Q: The target is phosphatidylglycerophosphatase C from Gammaproteobacteria: MRWFRDNVTAFPLVQERLTTYLLSSDADIWLITGSPQPLVEAVYFDTPWLPRVNLIASQIQRGYGGWVLTMRCLGHEKVAQLERKIGTPLRLYSGYSDSNQDNPLLYFCQHRWRVTPRGELQQLE

The starting minibinder is: MKKRKIHAITNFARFKSRKSLREAFADFLERNGETKDRERSLETLQEIQEEVGDDQFLEDDEQ

Computed backbone of the complex, before any changes:
């Protein structure tokens, strides 16, 4: 059984956008999340699209007494991590977020989208 | 040089509940062969998600 069906509900219009970009020959797709990478991988385990996107997530490591955070992929750190991967200056075509906490990243996007609680998309200005 | 369009998605999906989150972490631990300290690992991983999660719950998580 696929974990994403049991544990998550995809935002429908974001999923449609991802599908469109996966079919595009000129799209580079980045999934950039505060969630720990093992969680993201467990949620999307065995999906056909996960290997086709670039993933940046919070990092954890197993220490002596348990698991520890080694990188918190939040706010300005999302920008810093993306800069380390693709260089500066950042110029992104589109960005999607349900939170003002991601505004530092959205600032670099030509087309900025708010994801509503119902999964709708509202273009930001 | 050919320019590609870079799309950043920070929110693709929401977890249905804290229970669903715990099940995802349990699957991770099982896949990595973690058989002892499983409960402590689950507690720690859930605390980590609460610290750094992007408010990804579909429900208010009233429990």
């Amino acid at each position: 059984m696929r974990w994403f069906r049991d544990n998550v509900t995809a935002f429908p219009l974001v999923q449609e956008r991802l599908t469109t970009y996966l079919l595009s020959s000129d799209a580079d797709i980045w999934l950039i999340t505060g969630s720990p990478q093992p969680l993201v991988e467990a949620v999307y385990f065995d999906t056909p699209w996960l290997p086709r996107v670039n993933l940046i997530a919070s990092q954890i490591q197993r220490g002596y007494g348990g698991w520890v955070l080694t990188m918190r992929c939040l706010g300005h750190e999302k920008v810093a991590q993306l800069e380390r991967k693709i260089g500066t200056p950042l110029r992104l075509y589109s960005g999607y977020s349900d939170s003002n906490q991601d505004n530092p990243l959205l600032y670099f996007c030509q087309h900025r989208w708010r994801v509503t609680p119902r999964g709708e998309l509202q273009q930001l200005e | 040089m050919k320019k590609r369009k870079i799309h950043a998605i920070t929110n693709f999906a929401r977890f249905k509940s804290r229970k669903s989150l715990r099940e995802a972490f349990a699957d991770f631990l099982e896949r990595n062969g973690e058989t002892k300290d499983r409960e402590r690992s689950l507690e720690t991983l859930q605390e980590i998600q609460e610290e750094v999660g992007d408010d990804q719950f579909l429900e208010d998580d009233e429990q």

A: Every structure and binding outcome here is a computer prediction, not a measurement.

Q: Binder E51, in the second helix, forms a salt bridge with target R72. Would E51M strengthen predicted binding?

A: No, it stays about the same, so the start remains the baseline. Methionine packs against target L69, R72 and L74, perhaps offsetting the lost charge pair.

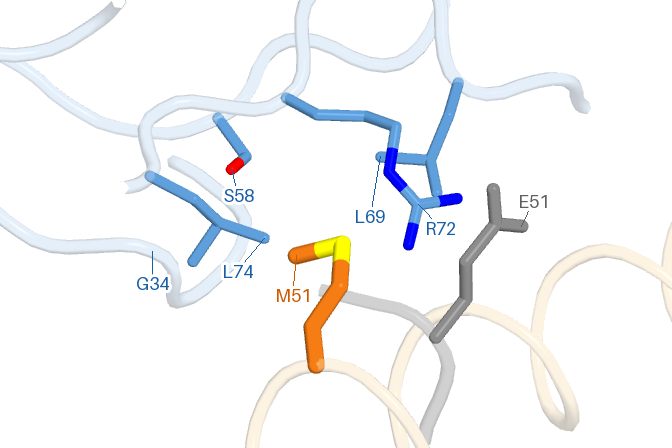
E51M near target L69, R72 and L74, with the old side chain gray, the new one orange and target residues blue. Dashes in these pictures mark polar contacts in a single prediction; some don't hold up in repeat predictions, and the text doesn't count them.

Q: Binder loop residues T10 and N11 hydrogen-bond to target D102 and D98 respectively, and S20 touches target N7. Is the predicted effect of T10S, N11D and S20A enhancing, neutral or detrimental?

A: Detrimental. Binder S10 loses the D102 bond. Binder D11 pairs with target K78 but sits near the like-charged D102, which may repel it.

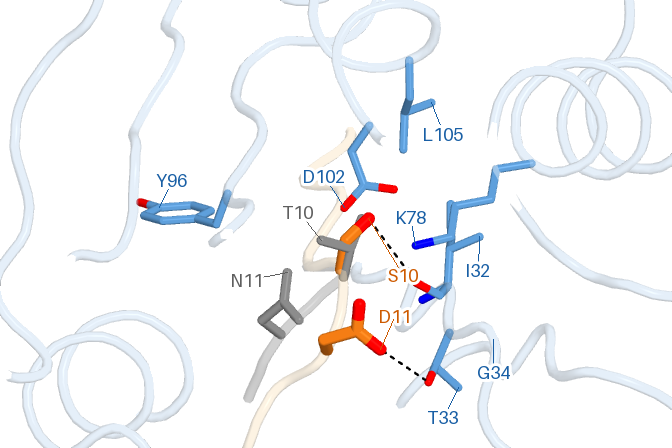
T10S and N11D near target K78, Y96 and D102.

Q: Binder F25, in the first helix, rests on target L39. True or false: F25Y is predicted to favor binding.

A: True, and it joins the baseline. Tyrosine keeps that contact, and binder S20 gains a hydrogen bond to target N7. The added hydroxyl has no evident target partner, so the cause is unclear.

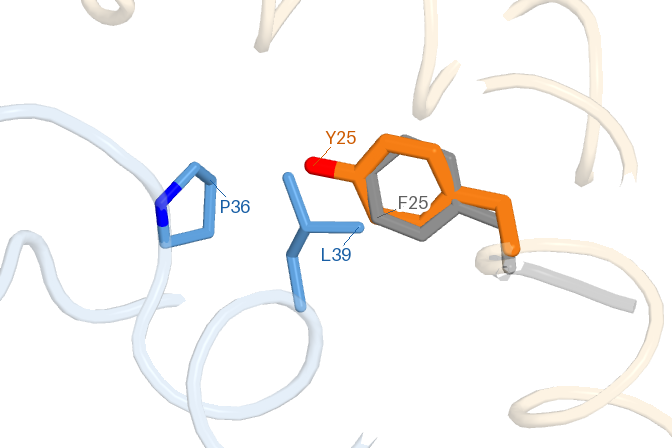
F25Y near target P36 and L39.

Q: Binder F12 nestles among target V14, L18, Y44 and W49; R14 bonds to target P117's backbone; V52 touches target G34, P36, L69, R72 and L74. Are F12L, R14K and V52I a predicted upgrade or downgrade?

A: A large downgrade. Leucine may fill the aromatic pocket less well, though the other edits also shift contacts: lysine trades P117 for target D98, and isoleucine loses P36, L69 and R72.

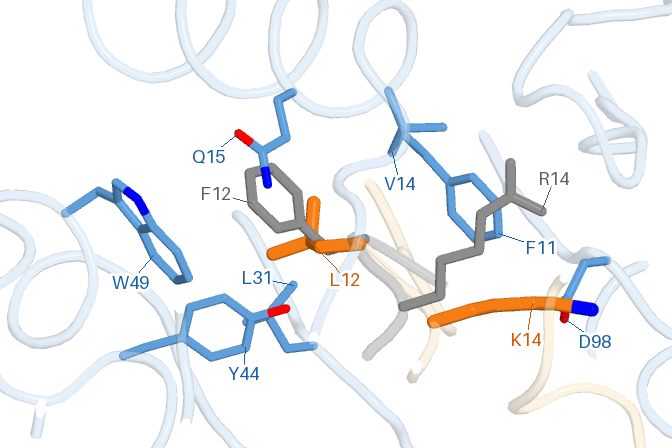
F12L and R14K near target Y44, W49 and D98.

Q: Binder A13, in the second strand, touches target F4 and Y44. Would A13P with R14K and V52I strengthen predicted binding?

A: No, it weakens. Proline contacts target S35, V43 and Y44 but may distort the strand. Isoleucine again loses target L69 and R72, so the cause is ambiguous.

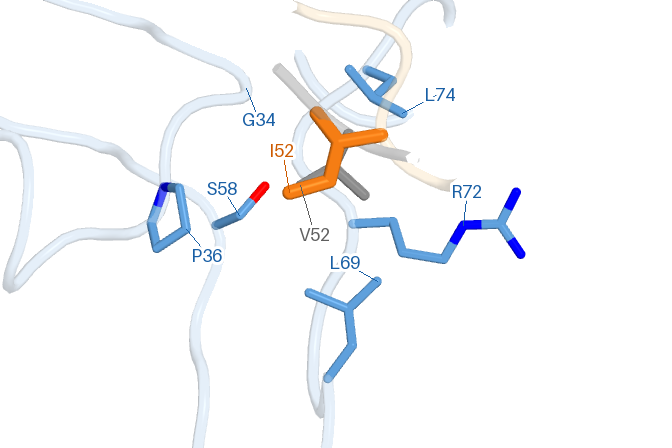
V52I near target P36, L69, R72 and L74.

Q: Binder H7 hydrogen-bonds to target S94, F12 occupies its pocket, and A24 touches target W3. How would you classify the predicted effect of H7R, F12S and A24S?

A: Strongly detrimental. Arginine trades S94 for target Y21, and binder S24 bonds to target N7. Binder S12 bonds to target Y44 but gives up the hydrophobic packing, plausibly the main cost.

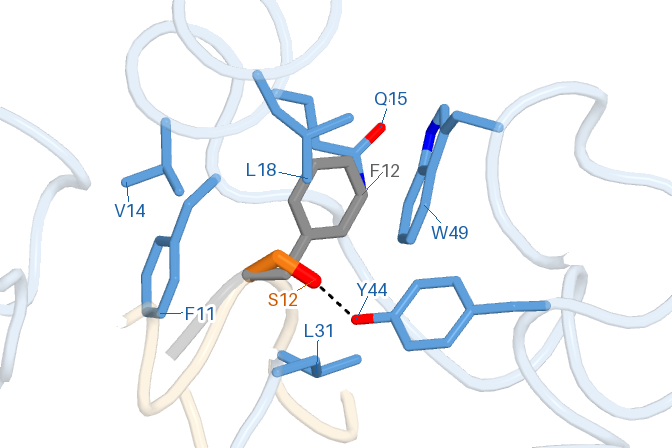
F12S near target V14, L18, Y44 and W49.

Q: Binder T10 bonds to target S97 and D102, A13 touches target F4 and Y44, and L29 touches target W67. True or false: T10K, A13F and L29F should favor binding.

A: False; they are predicted to disfavor it. Lysine pairs with target D98 and binder F13 adds packing, but binder F29 leaves W67, and binder I9 loses target V14, L18 and L31. Those losses may outweigh the gains.

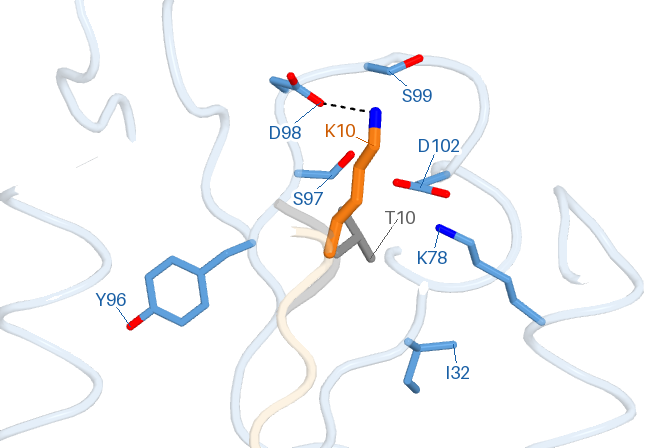
T10K near target S97, D98 and D102.

Q: Binder N11 bonds to target D98, Y25 touches target L39, and V52 sits against target R72 and its neighbors. Are N11R, Y25F and V52I a predicted upgrade or downgrade?

A: A downgrade, despite arginine's salt bridge with D98. Isoleucine loses R72, and reversing the helpful F25Y probably contributes.

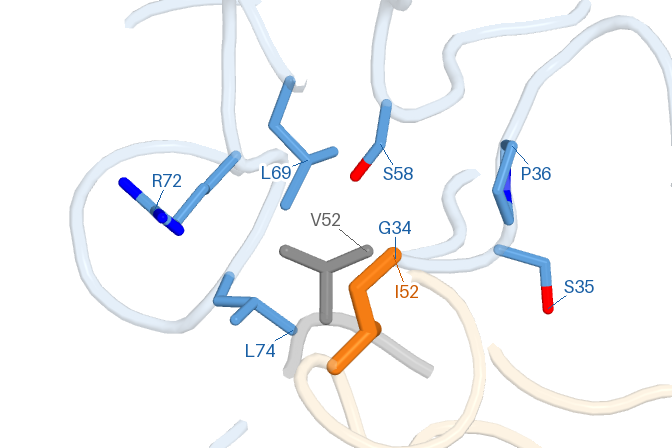
V52I near target G34, P36, L69 and R72.

Q: Binder Q49, in the second helix, hydrogen-bonds to target S35. Would Q49L strengthen predicted binding?

A: No, it weakens greatly. Leucine cannot make that bond and finds no stable contact, while binder F15 loses target L39 and V43. The site seems to suit a polar side chain.

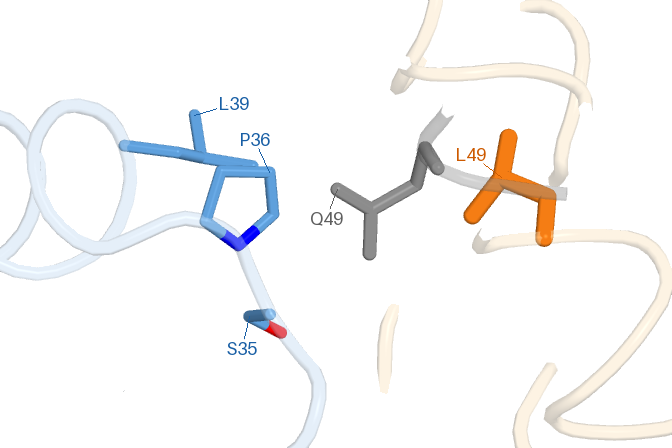
Q49L near target S35, P36 and L39.

Q: Binder R14, Q49 and E51 engage target P117, S35 and R72 respectively. Classify the predicted effect of R14K, Q49H and E51I.

A: Detrimental. Lysine keeps the P117 bond, but histidine and isoleucine only graze the target. Losing the S35 bond may matter more, since E51M shed its salt bridge without apparent cost.

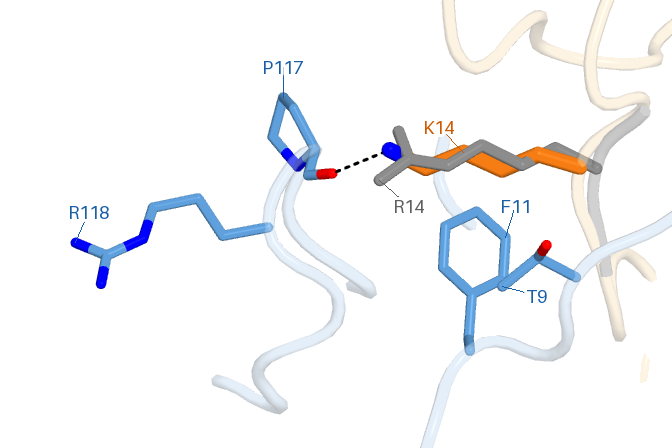
R14K near target T9, F11 and P117.

Q: Binder T10 bonds to target S97 and D102, F28 touches target P38 and W67, and K36 has no lasting contact. True or false: T10M, F28M and K36E are predicted to favor binding.

A: True; all three join the baseline. Binder M10 reaches target I32, L105 and L106, M28 lies on target P38, L39 and A42, and E36 bonds through its backbone to target R62. Flexible methionines probably fit these hydrophobic patches well, but no edit can be credited alone.

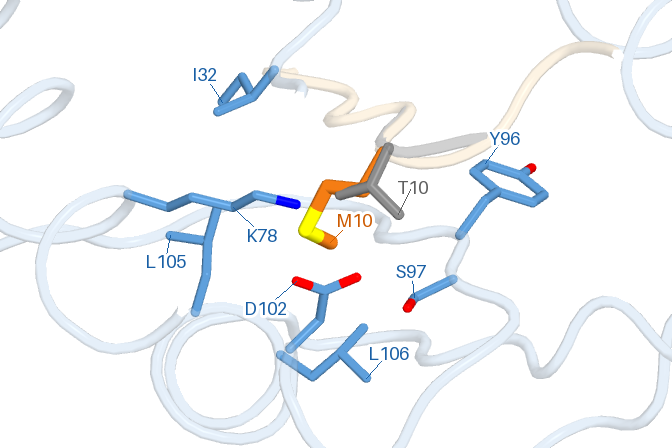
T10M near target I32, Y96, L105 and L106.

Q: Binder K5 pairs its backbone with target D26 and D28, S41 bonds to target R62 and W67, and V52 packs around target L69 and L74. Are K5R, S41K and V52T a predicted upgrade or downgrade?

A: A large downgrade. Arginine preserves the pairing, but lysine loses serine's hydrogen bonds and the more polar threonine retains only L74. Either could loosen the second helix.

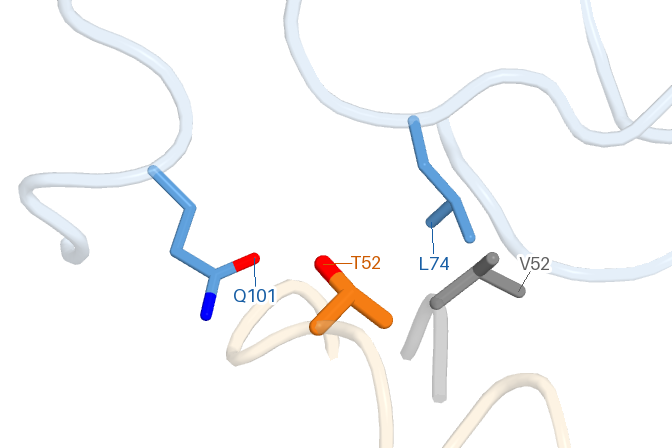
V52T near target L74 and Q101, with the old binder laid onto the new pose.

Q: Binder R14 touches target F11, bonds to P117 and pairs its backbone with T9. Would R14H strengthen predicted binding?

A: No, it stays about the same. Histidine keeps T9 and F11, suggesting the P117 bond is dispensable.

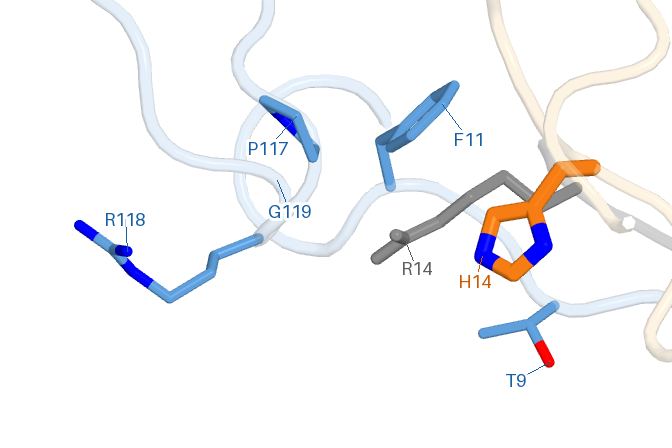
R14H near target T9, F11 and P117.

Q: Binder A24, in the first helix, touches target W3. Classify the predicted effect of A24L.

A: Strongly detrimental. Leucine adds contacts with target F4 and N7, but binder K16 loses its bonds to the backbone of target R5 and D6. The extra bulk may displace that target helix.

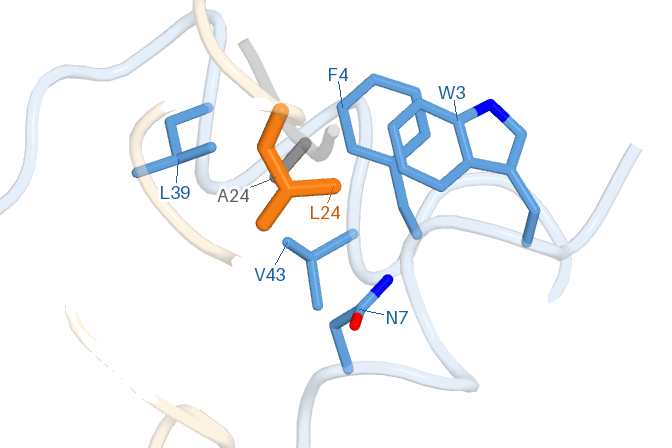
A24L near target W3, F4 and N7.

Q: Binder L21, in the same helix, only brushes target L39. True or false: L21F should favor binding.

A: False; it is predicted to disfavor binding strongly. The ring packs against L39, and the contacts do not explain the drop.

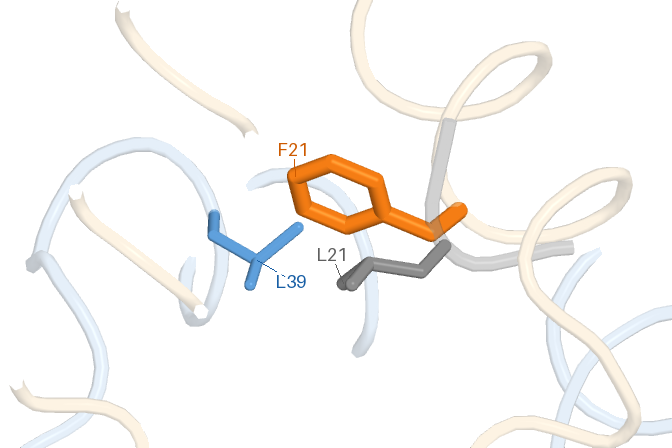
L21F near target L39.

Q: Binder loop residue Q56 hydrogen-bonds to target D98. Is Q56N a predicted upgrade or downgrade?

A: Neither; a sideways move. The shorter amide still makes the bond, which probably suffices.

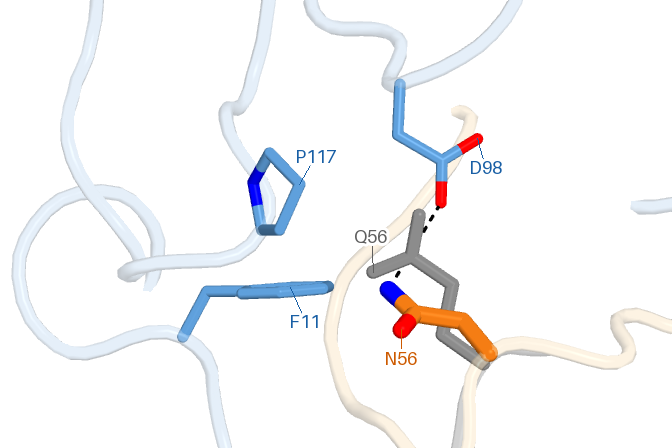
Q56N near target F11, D98 and P117.

Q: Binder A8, in the first strand, pairs its backbone with target S94 and Y96. Would A8V strengthen predicted binding?

A: No, it stays about the same. Valine keeps the pairing and reaches target I32, L92 and L105, but binder M10 loses packing on Y96, possibly cancelling the gain.

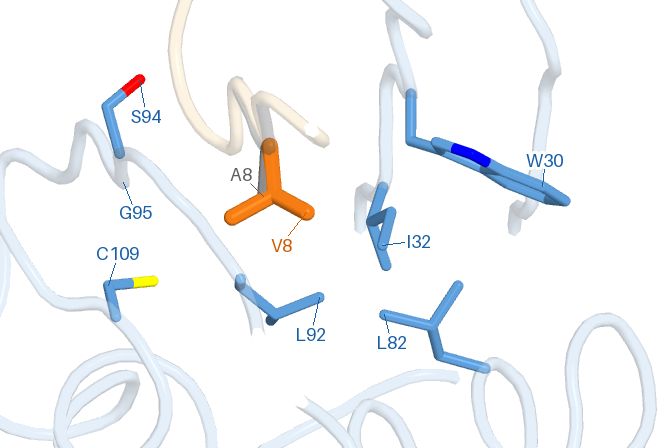
A8V near target I32, L92 and S94.

Q: Binder loop residue D55 hydrogen-bonds to target S35. Classify the predicted effect of D55H.

A: Neutral. Histidine keeps the bond, so the negative charge seems unnecessary.

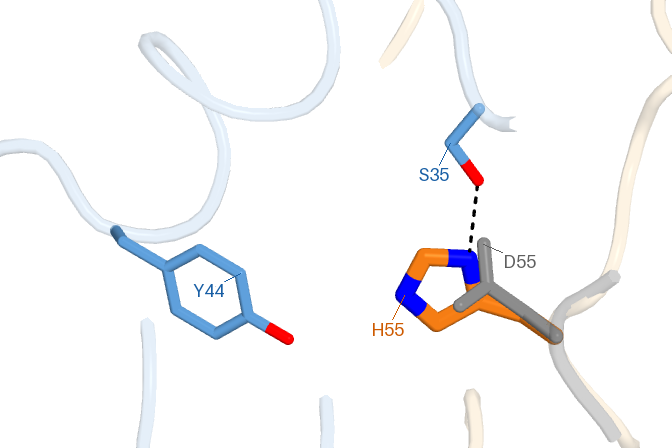
D55H near target S35 and Y44.

Q: Binder loop residue D37 skims target R62. True or false: D37N is predicted to favor binding.

A: False; binding is essentially unaffected. Asparagine just brushes target G65, so this position appears peripheral.

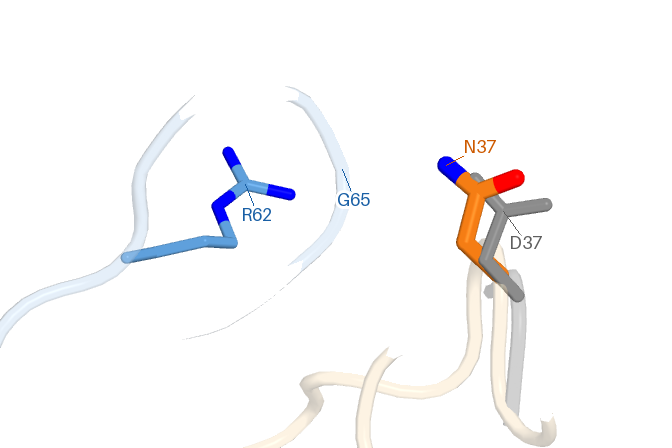
D37N near target R62 and G65.

Q: Which design comes out best?

A: The one carrying T10M, F25Y, F28M and K36E, predicted to bind far better than the start: MKKRKIHAIMNFARFKSRKSLREAYADMLERNGETEDRERSLETLQEIQEEVGDDQFLEDDEQ

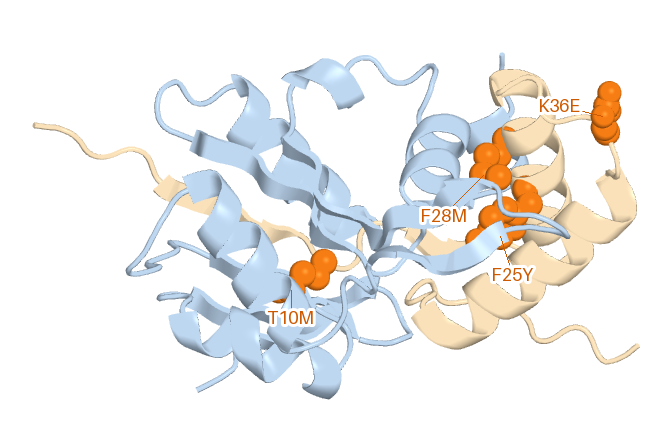
The final complex, with the target pale blue, the binder pale orange and side chains that differ from the start as orange spheres.

Q: What does this target want from a binder?

A: The modelled interface rests on backbone pairing: binder residues 5 to 10 run between target segments 26 to 32 and 93 to 96, and binder residues 12 to 16 follow target 7 to 11.

On that binder frame, the predictions favor tyrosine at 25, a small residue at 24 and glutamine at 49 facing target S35. With less certainty, because these edits come in groups, they favor methionines at 10 and 28 against hydrophobic patches alongside E36, an aromatic ring at 12 in the pocket by target Y44 and W49, serine at 41 and valine at 52.

Binder positions 8, 14, 37, 51, 55 and 56 each tolerate a substitution without predicted gain. The predictions argue against extra bulk at 21 or 24, losing the hydrogen bond at 49 and probably shrinking 12, and they give no reason to assume that a new salt bridge or more contacts will help.